# Nanobody edits against bacterial RuvA

The target was RuvA, a subunit of the Holliday junction branch migration complex: MIAFLEGTVQNKPEKALIINVGGMGYLVQVPEIVWTETEIGEAISLYIHTHVREDDLSLFGFPTLSDLTFFKQLISVSGIGPKTGLEFFNTNTSIIKGAILSSDIAILSRTPGIGKKTAERMILELRSKIDPNEVEQRTHGHITENIDEDAMDALMSLGYSRGQVYRVLAKAGEAFENTEDCIKYFLQNV

The starting nanobody, numbered sequentially along its chain like the target: QVQLVESGGGLVQPGGSLRLSCAASGSIFNIKRSGWYRQAPGKQRELVAHIYVDGNADYADSVKGRFTISRDNAKNTVYLQMNSLKPEDTAVYYCNEERRIWEYGSYYPPGIETSWGQGTQVTVSS

The predicted pose of the binder on its target:
């Protein structure tokens, strides 16, 4: 089985990366955010789940061991295959883990392919396996927890993406007193 | 934690050449961009050049055609070849590196971490 890969991103076919490892190309399916944020030519390391079926051998890759561990837990639940398991990584996984610990079926069911019955199985089977420390909210320094939506709207109207705004504002380390100061900081640091 | 060490600075006559090196003491993984900046006495730090993972480079107008940035991934080192040096190029030159950080708990979008070197002095005088 393949558990870990280090290499250079050769290509980015839909929903996957081709990782060149010493002249051998590995097709690795990844979460959408990993696909979007990773560039051709980038040196990358991924923790791998090798998924083997009678007529299929697929690789699923994650930037951290914790994410791989959680993915394996998710796909162990009846009704969650690896493609459905990847969908949980389009949201902050601490939210998903929190929903498991708090039995929040509504949050779990937001994931495509997850109905009430599967969400109930997730809670039943995974609650005891989730480390409560992994549910700690990101320390939302004053910047990212309560992003000023008026500032966000203004900056997006100027042509900046929401993700770009978050990334620049995260550098500040403290909350802004008002929308004008937030916008000023962004424009000085973009 | 990445440490960046610049070298190759010194005293040179106008029209001369120097090659700066920035050696990184970390992994080559998740690098987004590397760069050289400079700060002359009494002035703010200014961009000299950037290099991206795909090999593309950007230059300040004042150095275009004279300076070349490059990267050797095997040595985890970024270079700045400086030709046709002028007295106005006199400054402390700093390298930096931006890395993508994948945080615990699938924290998206990923963070960016910037590391800076301590600087190397370049002096161009007759």

All structures and binding outcomes here are computed predictions, and none comes from an assay.

The starting site combined a strand edge with nearby helices and loops. The binder's CDR1 lay against target E6, A43 and I44. In CDR3, R100 formed a salt bridge with target E42, W102 rested on V34, E37 and P63, and S106 hydrogen-bonded to D67. This design was the first baseline, the running best against which each mutant was compared.

## 1. E103K and S106P

Predicted affinity fell with E103K and S106P in CDR3. Position 103 had no lasting contact as either residue. S106 had hydrogen-bonded to target D67, whereas proline lay against P31, P63, D67 and F89 in a shifted pose. Proline has neither a hydroxyl nor a backbone NH, which may explain the loss, although the edits were not separated. Neither was kept.

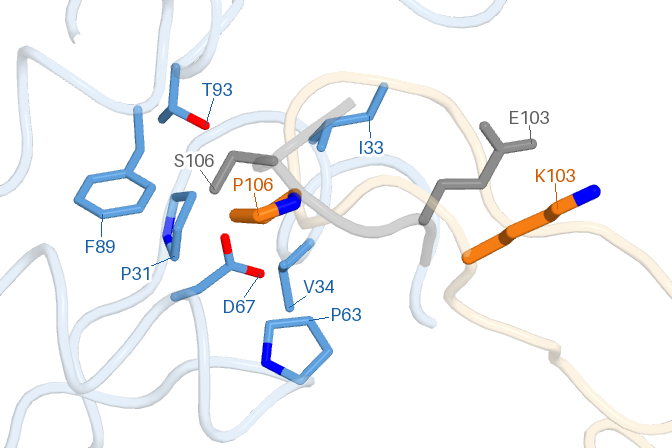
Binder edits S106P and E103K near target P31, P63, D67 and F89, with old side chains gray, new ones orange and target residues blue. These views use one predicted model apiece and draw its polar contacts as dashes; the text follows the consensus of the predictions, so the two can differ.

## 2. D54N

D54N in CDR2 was computed to be favorable and became the baseline. Both residues only grazed target I40, so direct contacts did not explain the gain. Removing a negative charge near acidic target E39 and E42 may have eased repulsion.

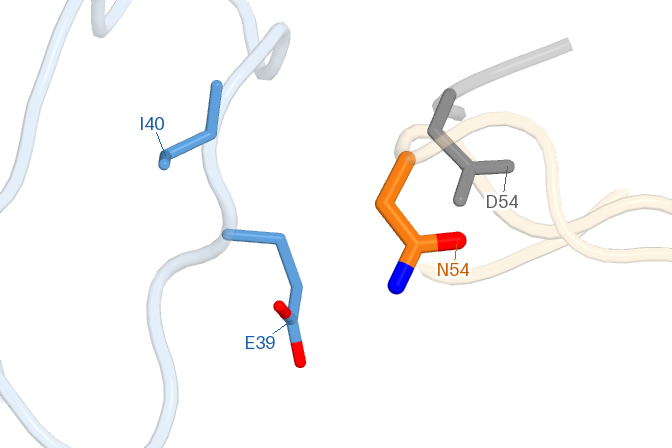
D54N beside target E39 and I40.

## 3. F29S and G105D

With F29S in CDR1 and G105D in CDR3, predicted affinity rose. F29 had covered target E6, A43 and I44; serine stayed against E6 and made a backbone hydrogen bond to S45. Position 105 remained peripheral, moving from target D67 and T93 toward N92, Q137 and R138.

As the binder repositioned, the backbone pairing with target A43 passed from N30 to I31, and K32 gained a salt bridge with E39. A smaller residue at 29 may have let CDR1 settle differently along the strand, but neither edit was tested alone. Both were carried forward.

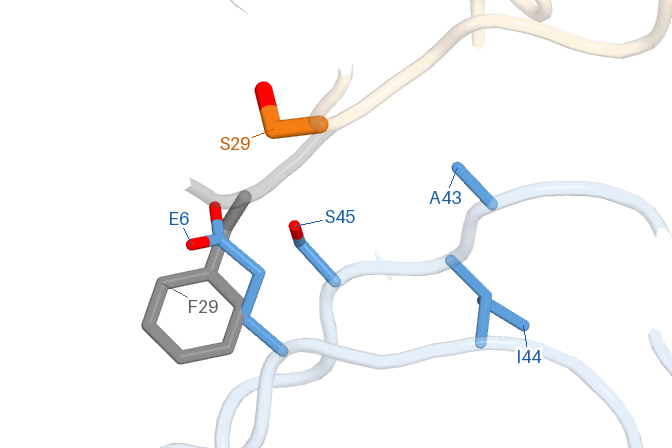
F29S with target E6, A43, I44 and S45.

## 4. I31L, V53N and N54Q

I31L in CDR1, with V53N and N54Q in CDR2, sent predicted affinity sharply down. In the baseline, I31 paired its backbone with target A43, while V53 and N54 paired with G41 and lay against T8. The mutant could not be placed reliably and was dropped. Replacing I31 and V53, both β-branched and suited to extended backbones, may have disturbed this pairing.

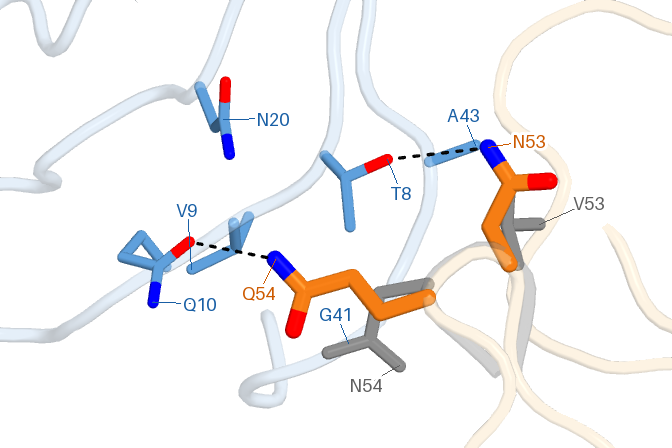
N54Q and V53N near target T8, G41 and A43.

## 5. I101V and Y104D

The CDR3 edits I101V and Y104D left predicted affinity about level. Position 101 had no persistent contact before or after, and 104 traded a light touch on target N92 and T93 for one on T64, S66 and D67. In the altered pose, CDR1 gained hydrogen bonds to E6 and S45, perhaps offsetting the packing that R100 and W102 lost against E37. The baseline stood.

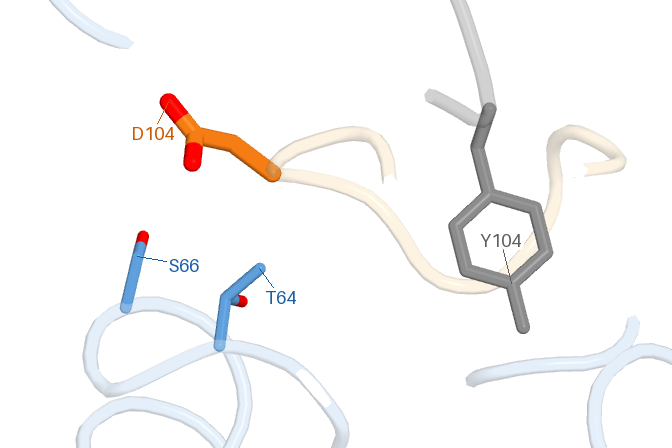
Y104D near target T64 and S66, with the old binder overlaid on the new pose.

## 6. I28L, Y108I and G111N

Combining I28L in CDR1 with Y108I and G111N in CDR3 made little computed difference. Positions 28 and 111 lost faint contacts with target A43 and R167, respectively. Isoleucine at 108 met target Y166, where tyrosine had lacked a stable partner. The binder moved and R100 gained a salt bridge with E39, but other packing was lost. These edits were set aside.

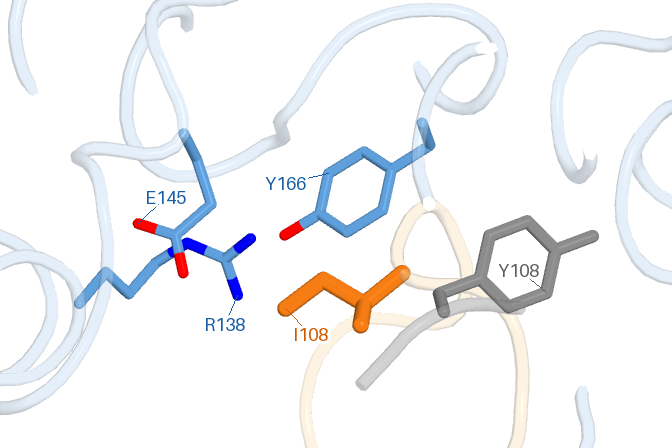
Y108I near target R138, E145 and Y166, with the old binder overlaid on the new pose.

## 7. D105Y

Predicted affinity held roughly steady with D105Y in CDR3. Aspartate had skimmed target N92, Q137 and R138; in a changed pose, tyrosine lay against I33, V34 and P63 and hydrogen-bonded to D67. The ring suited that nonpolar patch, but binder E113 lost its salt bridge with target R167, possibly cancelling the benefit. D105 stayed.

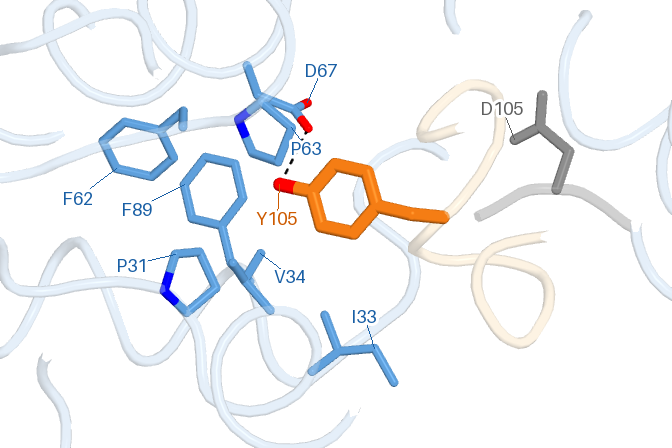
D105Y among target I33, V34, P63 and D67, with the old binder overlaid on the new pose.

## 8. N54T and Y108F

N54T in CDR2 and Y108F in CDR3 were computed to be unfavorable together. Threonine preserved the contacts with target T8 and G41, including the backbone bond, and neither ring at 108 held a regular contact. Elsewhere, binder Y52 gained packing against E39 and E113 lost it against R167. The contacts offered no clear explanation, and the pair was discarded.

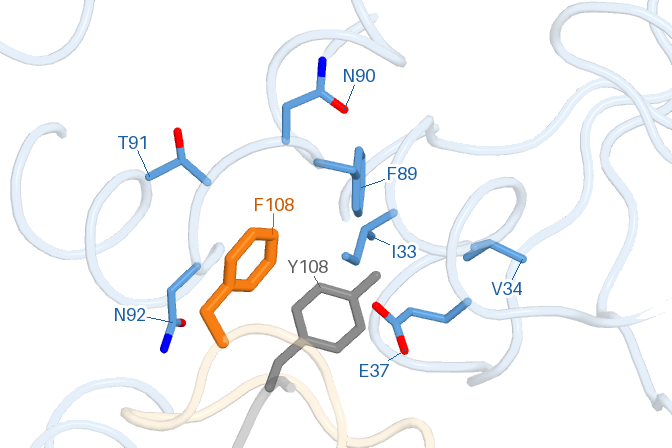
Y108F near target F89, N90, T91 and N92.

## 9. I31T and N54K

Predicted affinity fell steeply with I31T in CDR1 and N54K in CDR2. The original residues had paired with the backbones of target A43 and G41, and the mutant had no dependable modelled placement. Mutant 4 had also changed both positions, suggesting that at least one was sensitive. Threonine is β-branched, so branching at 31 did not by itself protect the interface. The baseline was unchanged.

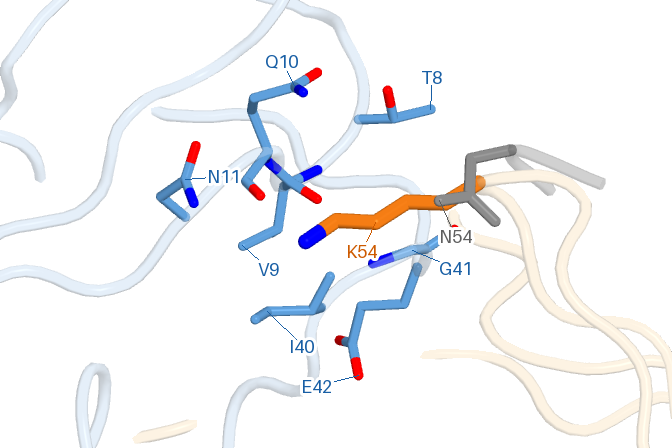
N54K near target T8, I40, G41 and E42, with the mutant overlaid on the earlier design's pose.

## 10. Y104D, D105G and G111T

The CDR3 combination Y104D, D105G and G111T was computed to be about neutral. Positions 104 and 105, previously marginal, hydrogen-bonded to target T64 and D67, respectively, while 111 lost its slight contact with R167. However, D104 sat close to the similarly charged D67, and the new pose cost R100 and W102 their packing against E37. Gains and losses may have balanced, and nothing was adopted.

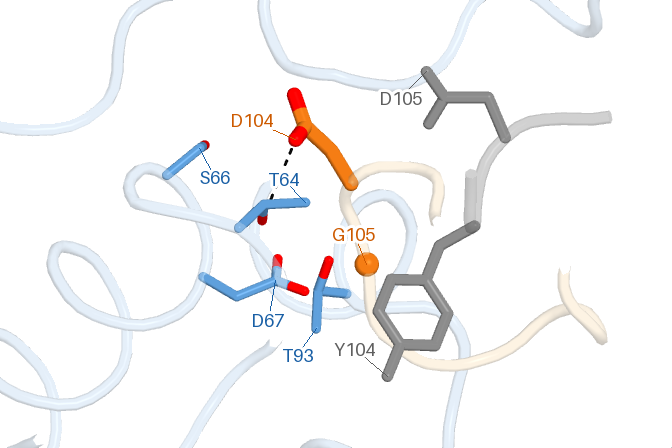
Y104D and D105G near target T64, S66, D67 and T93, with the old binder overlaid on the new pose.

## 11. W102M

W102M in CDR3 was computed to be strongly unfavorable. Tryptophan had covered target V34, E37 and P63; methionine instead lay against S45 in a rearranged complex. A narrow, flexible side chain probably could not replace the broad indole on this patch. A new salt bridge from binder K32 to target E42 did not compensate, and W102 was retained.

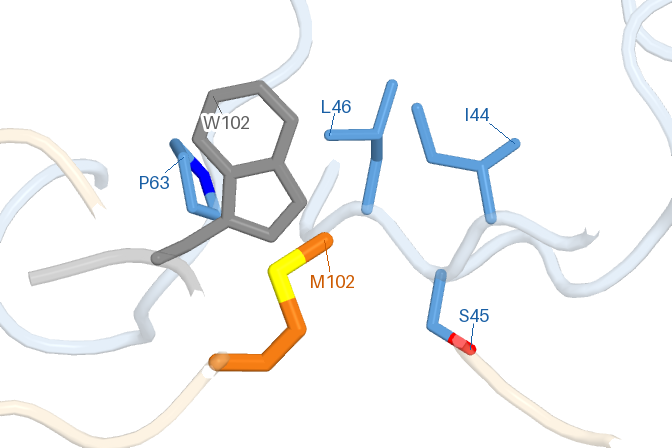
W102M near target I44, S45, L46 and P63, with the old binder overlaid on the new pose.

## 12. V53L and Y104M

V53L in CDR2 and Y104M in CDR3 barely moved predicted affinity. Leucine reproduced valine's packing against target T8 and A43 and its backbone bond to G41, suggesting room for a larger aliphatic residue. Position 104 exchanged glancing contacts with N92 and T93 for a backbone hydrogen bond to T64. The baseline remained.

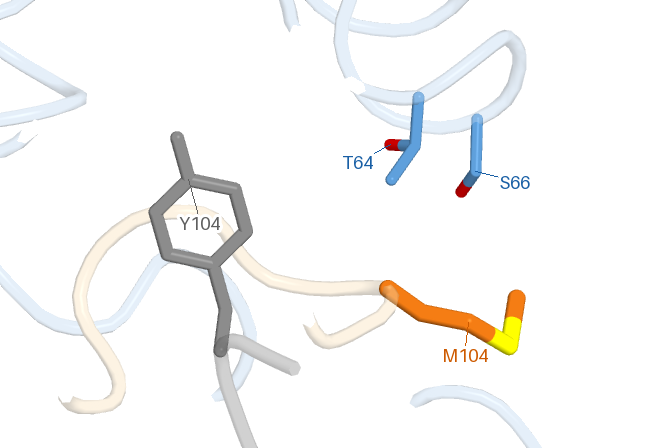
Y104M near target T64 and S66, with the old binder overlaid on the new pose.

## 13. K32R, Y104D and G111T

Predicted affinity rose with K32R in CDR1 plus Y104D and G111T in CDR3. Arginine kept the salt bridge with target E39, though not lysine's packing against E39 and E42. D104 left the vicinity of N92 and T93 to make a backbone bond to T64, and position 111 no longer brushed R167. As the pose adjusted, binder Y52 met E39 and D105 hydrogen-bonded to the T93 backbone, despite nearing acidic D67.

Y104D and G111T had brought no gain in mutant 10, so arginine, the retained D105 or their combination with these edits may have mattered. This mutant became the baseline.

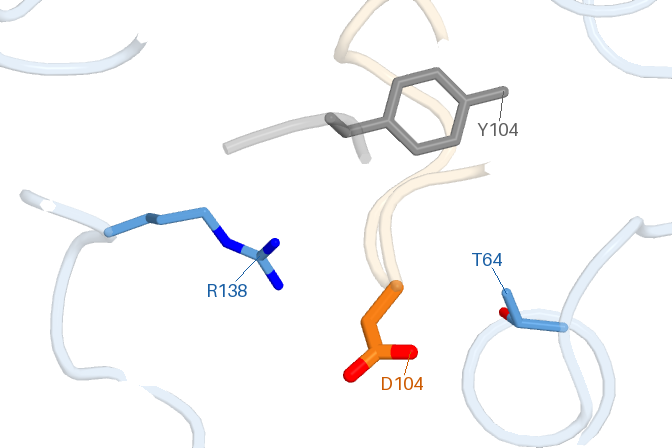
Y104D near target T64 and R138, with the old binder overlaid on the new pose.

## 14. R100N

R100N in CDR3 caused a large fall in predicted affinity. Arginine had formed a salt bridge with target E42 and hydrogen-bonded to the E37 backbone. With asparagine, modelling found no trustworthy complex. The shorter, neutral side chain presumably lacked the reach and charge this acidic loop called for, so R100 stayed.

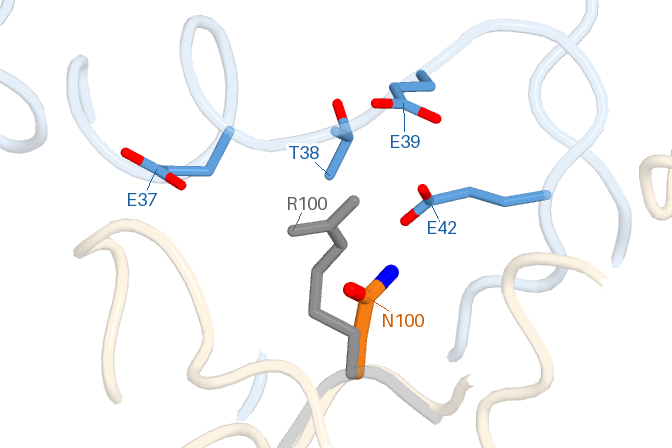
R100N near target E37, T38, E39 and E42, with the mutant overlaid on the earlier design's pose.

## 15. D104S and D105L

Little changed in predicted affinity with D104S and D105L in CDR3. Serine rested against target T64 without the earlier backbone bond. Leucine removed the charge conflict with D67 but gave up the hydrogen bonds to T93, and binder S106 lost its bonds to D67. Reduced repulsion may have offset these losses. Both aspartates were kept.

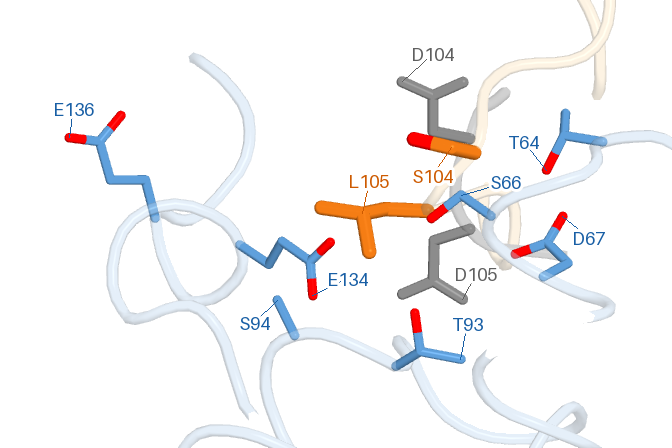
D105L and D104S near target T64, S66, D67 and T93.

## 16. R32Q and Y108R

R32Q in CDR1 and Y108R in CDR3 lowered predicted affinity. Glutamine reduced the salt bridge with target E39 to a hydrogen bond. Arginine at 108 stayed against Y166 and gained a salt bridge with E145, but lost tyrosine's packing and hydrogen bond with N92. Either loss could have contributed, and the pair was rejected.

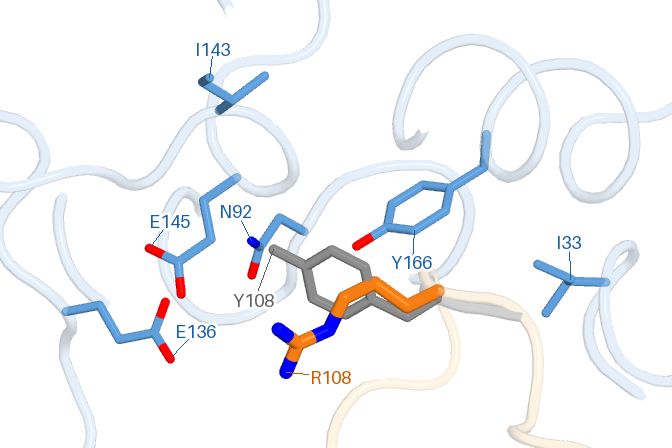
Y108R near target N92, E145 and Y166.

## The resulting design

Mutant 13 was the best overall, with a confidently modelled interface and predicted affinity far above the start. It carried F29S, K32R, D54N, Y104D, G105D and G111T: QVQLVESGGGLVQPGGSLRLSCAASGSISNIRRSGWYRQAPGKQRELVAHIYVNGNADYADSVKGRFTISRDNAKNTVYLQMNSLKPEDTAVYYCNEERRIWEDDSYYPPTIETSWGQGTQVTVSS

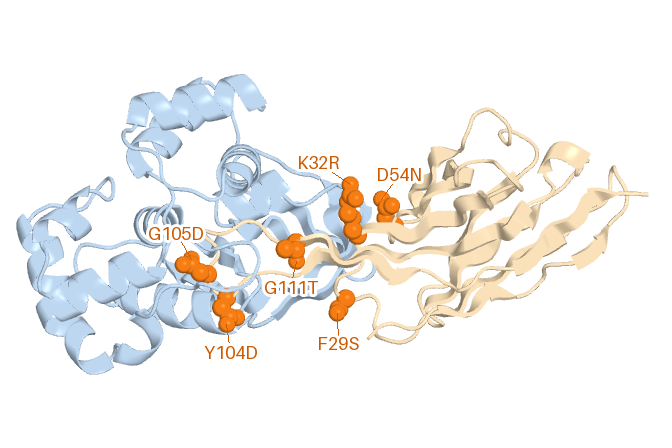
The final complex, with the target pale blue, the binder pale orange and side chains that differ from the start as orange spheres.

## What the predictions favor against RuvA

The clearest predicted preferences, each isolated by a single edit, were for a long, positive R100 against target E37 and E42, a broad aromatic W102 over V34 and P63, and neutral asparagine over aspartate at 54.

The models also favored backbone pairing from binder S29, I31, V53 and N54 to target S45, A43 and G41. Grouped edits suggested a small residue at 29, an aliphatic one at 53 and a positive one at 32, facing E39. Binder Y107 through P110 extended the final interface across target N90 to N92 and the helix bearing Y166 and R167. Positions 104, 105 and 111 accepted varied side chains, and extra contacts from 104 or 105 did not ensure a predicted gain.

The predictions argue most strongly against R100N, W102M and changing I31 and N54 together. Proline at 106 and a neutral residue at 32 also warrant caution, although each appeared only alongside another edit.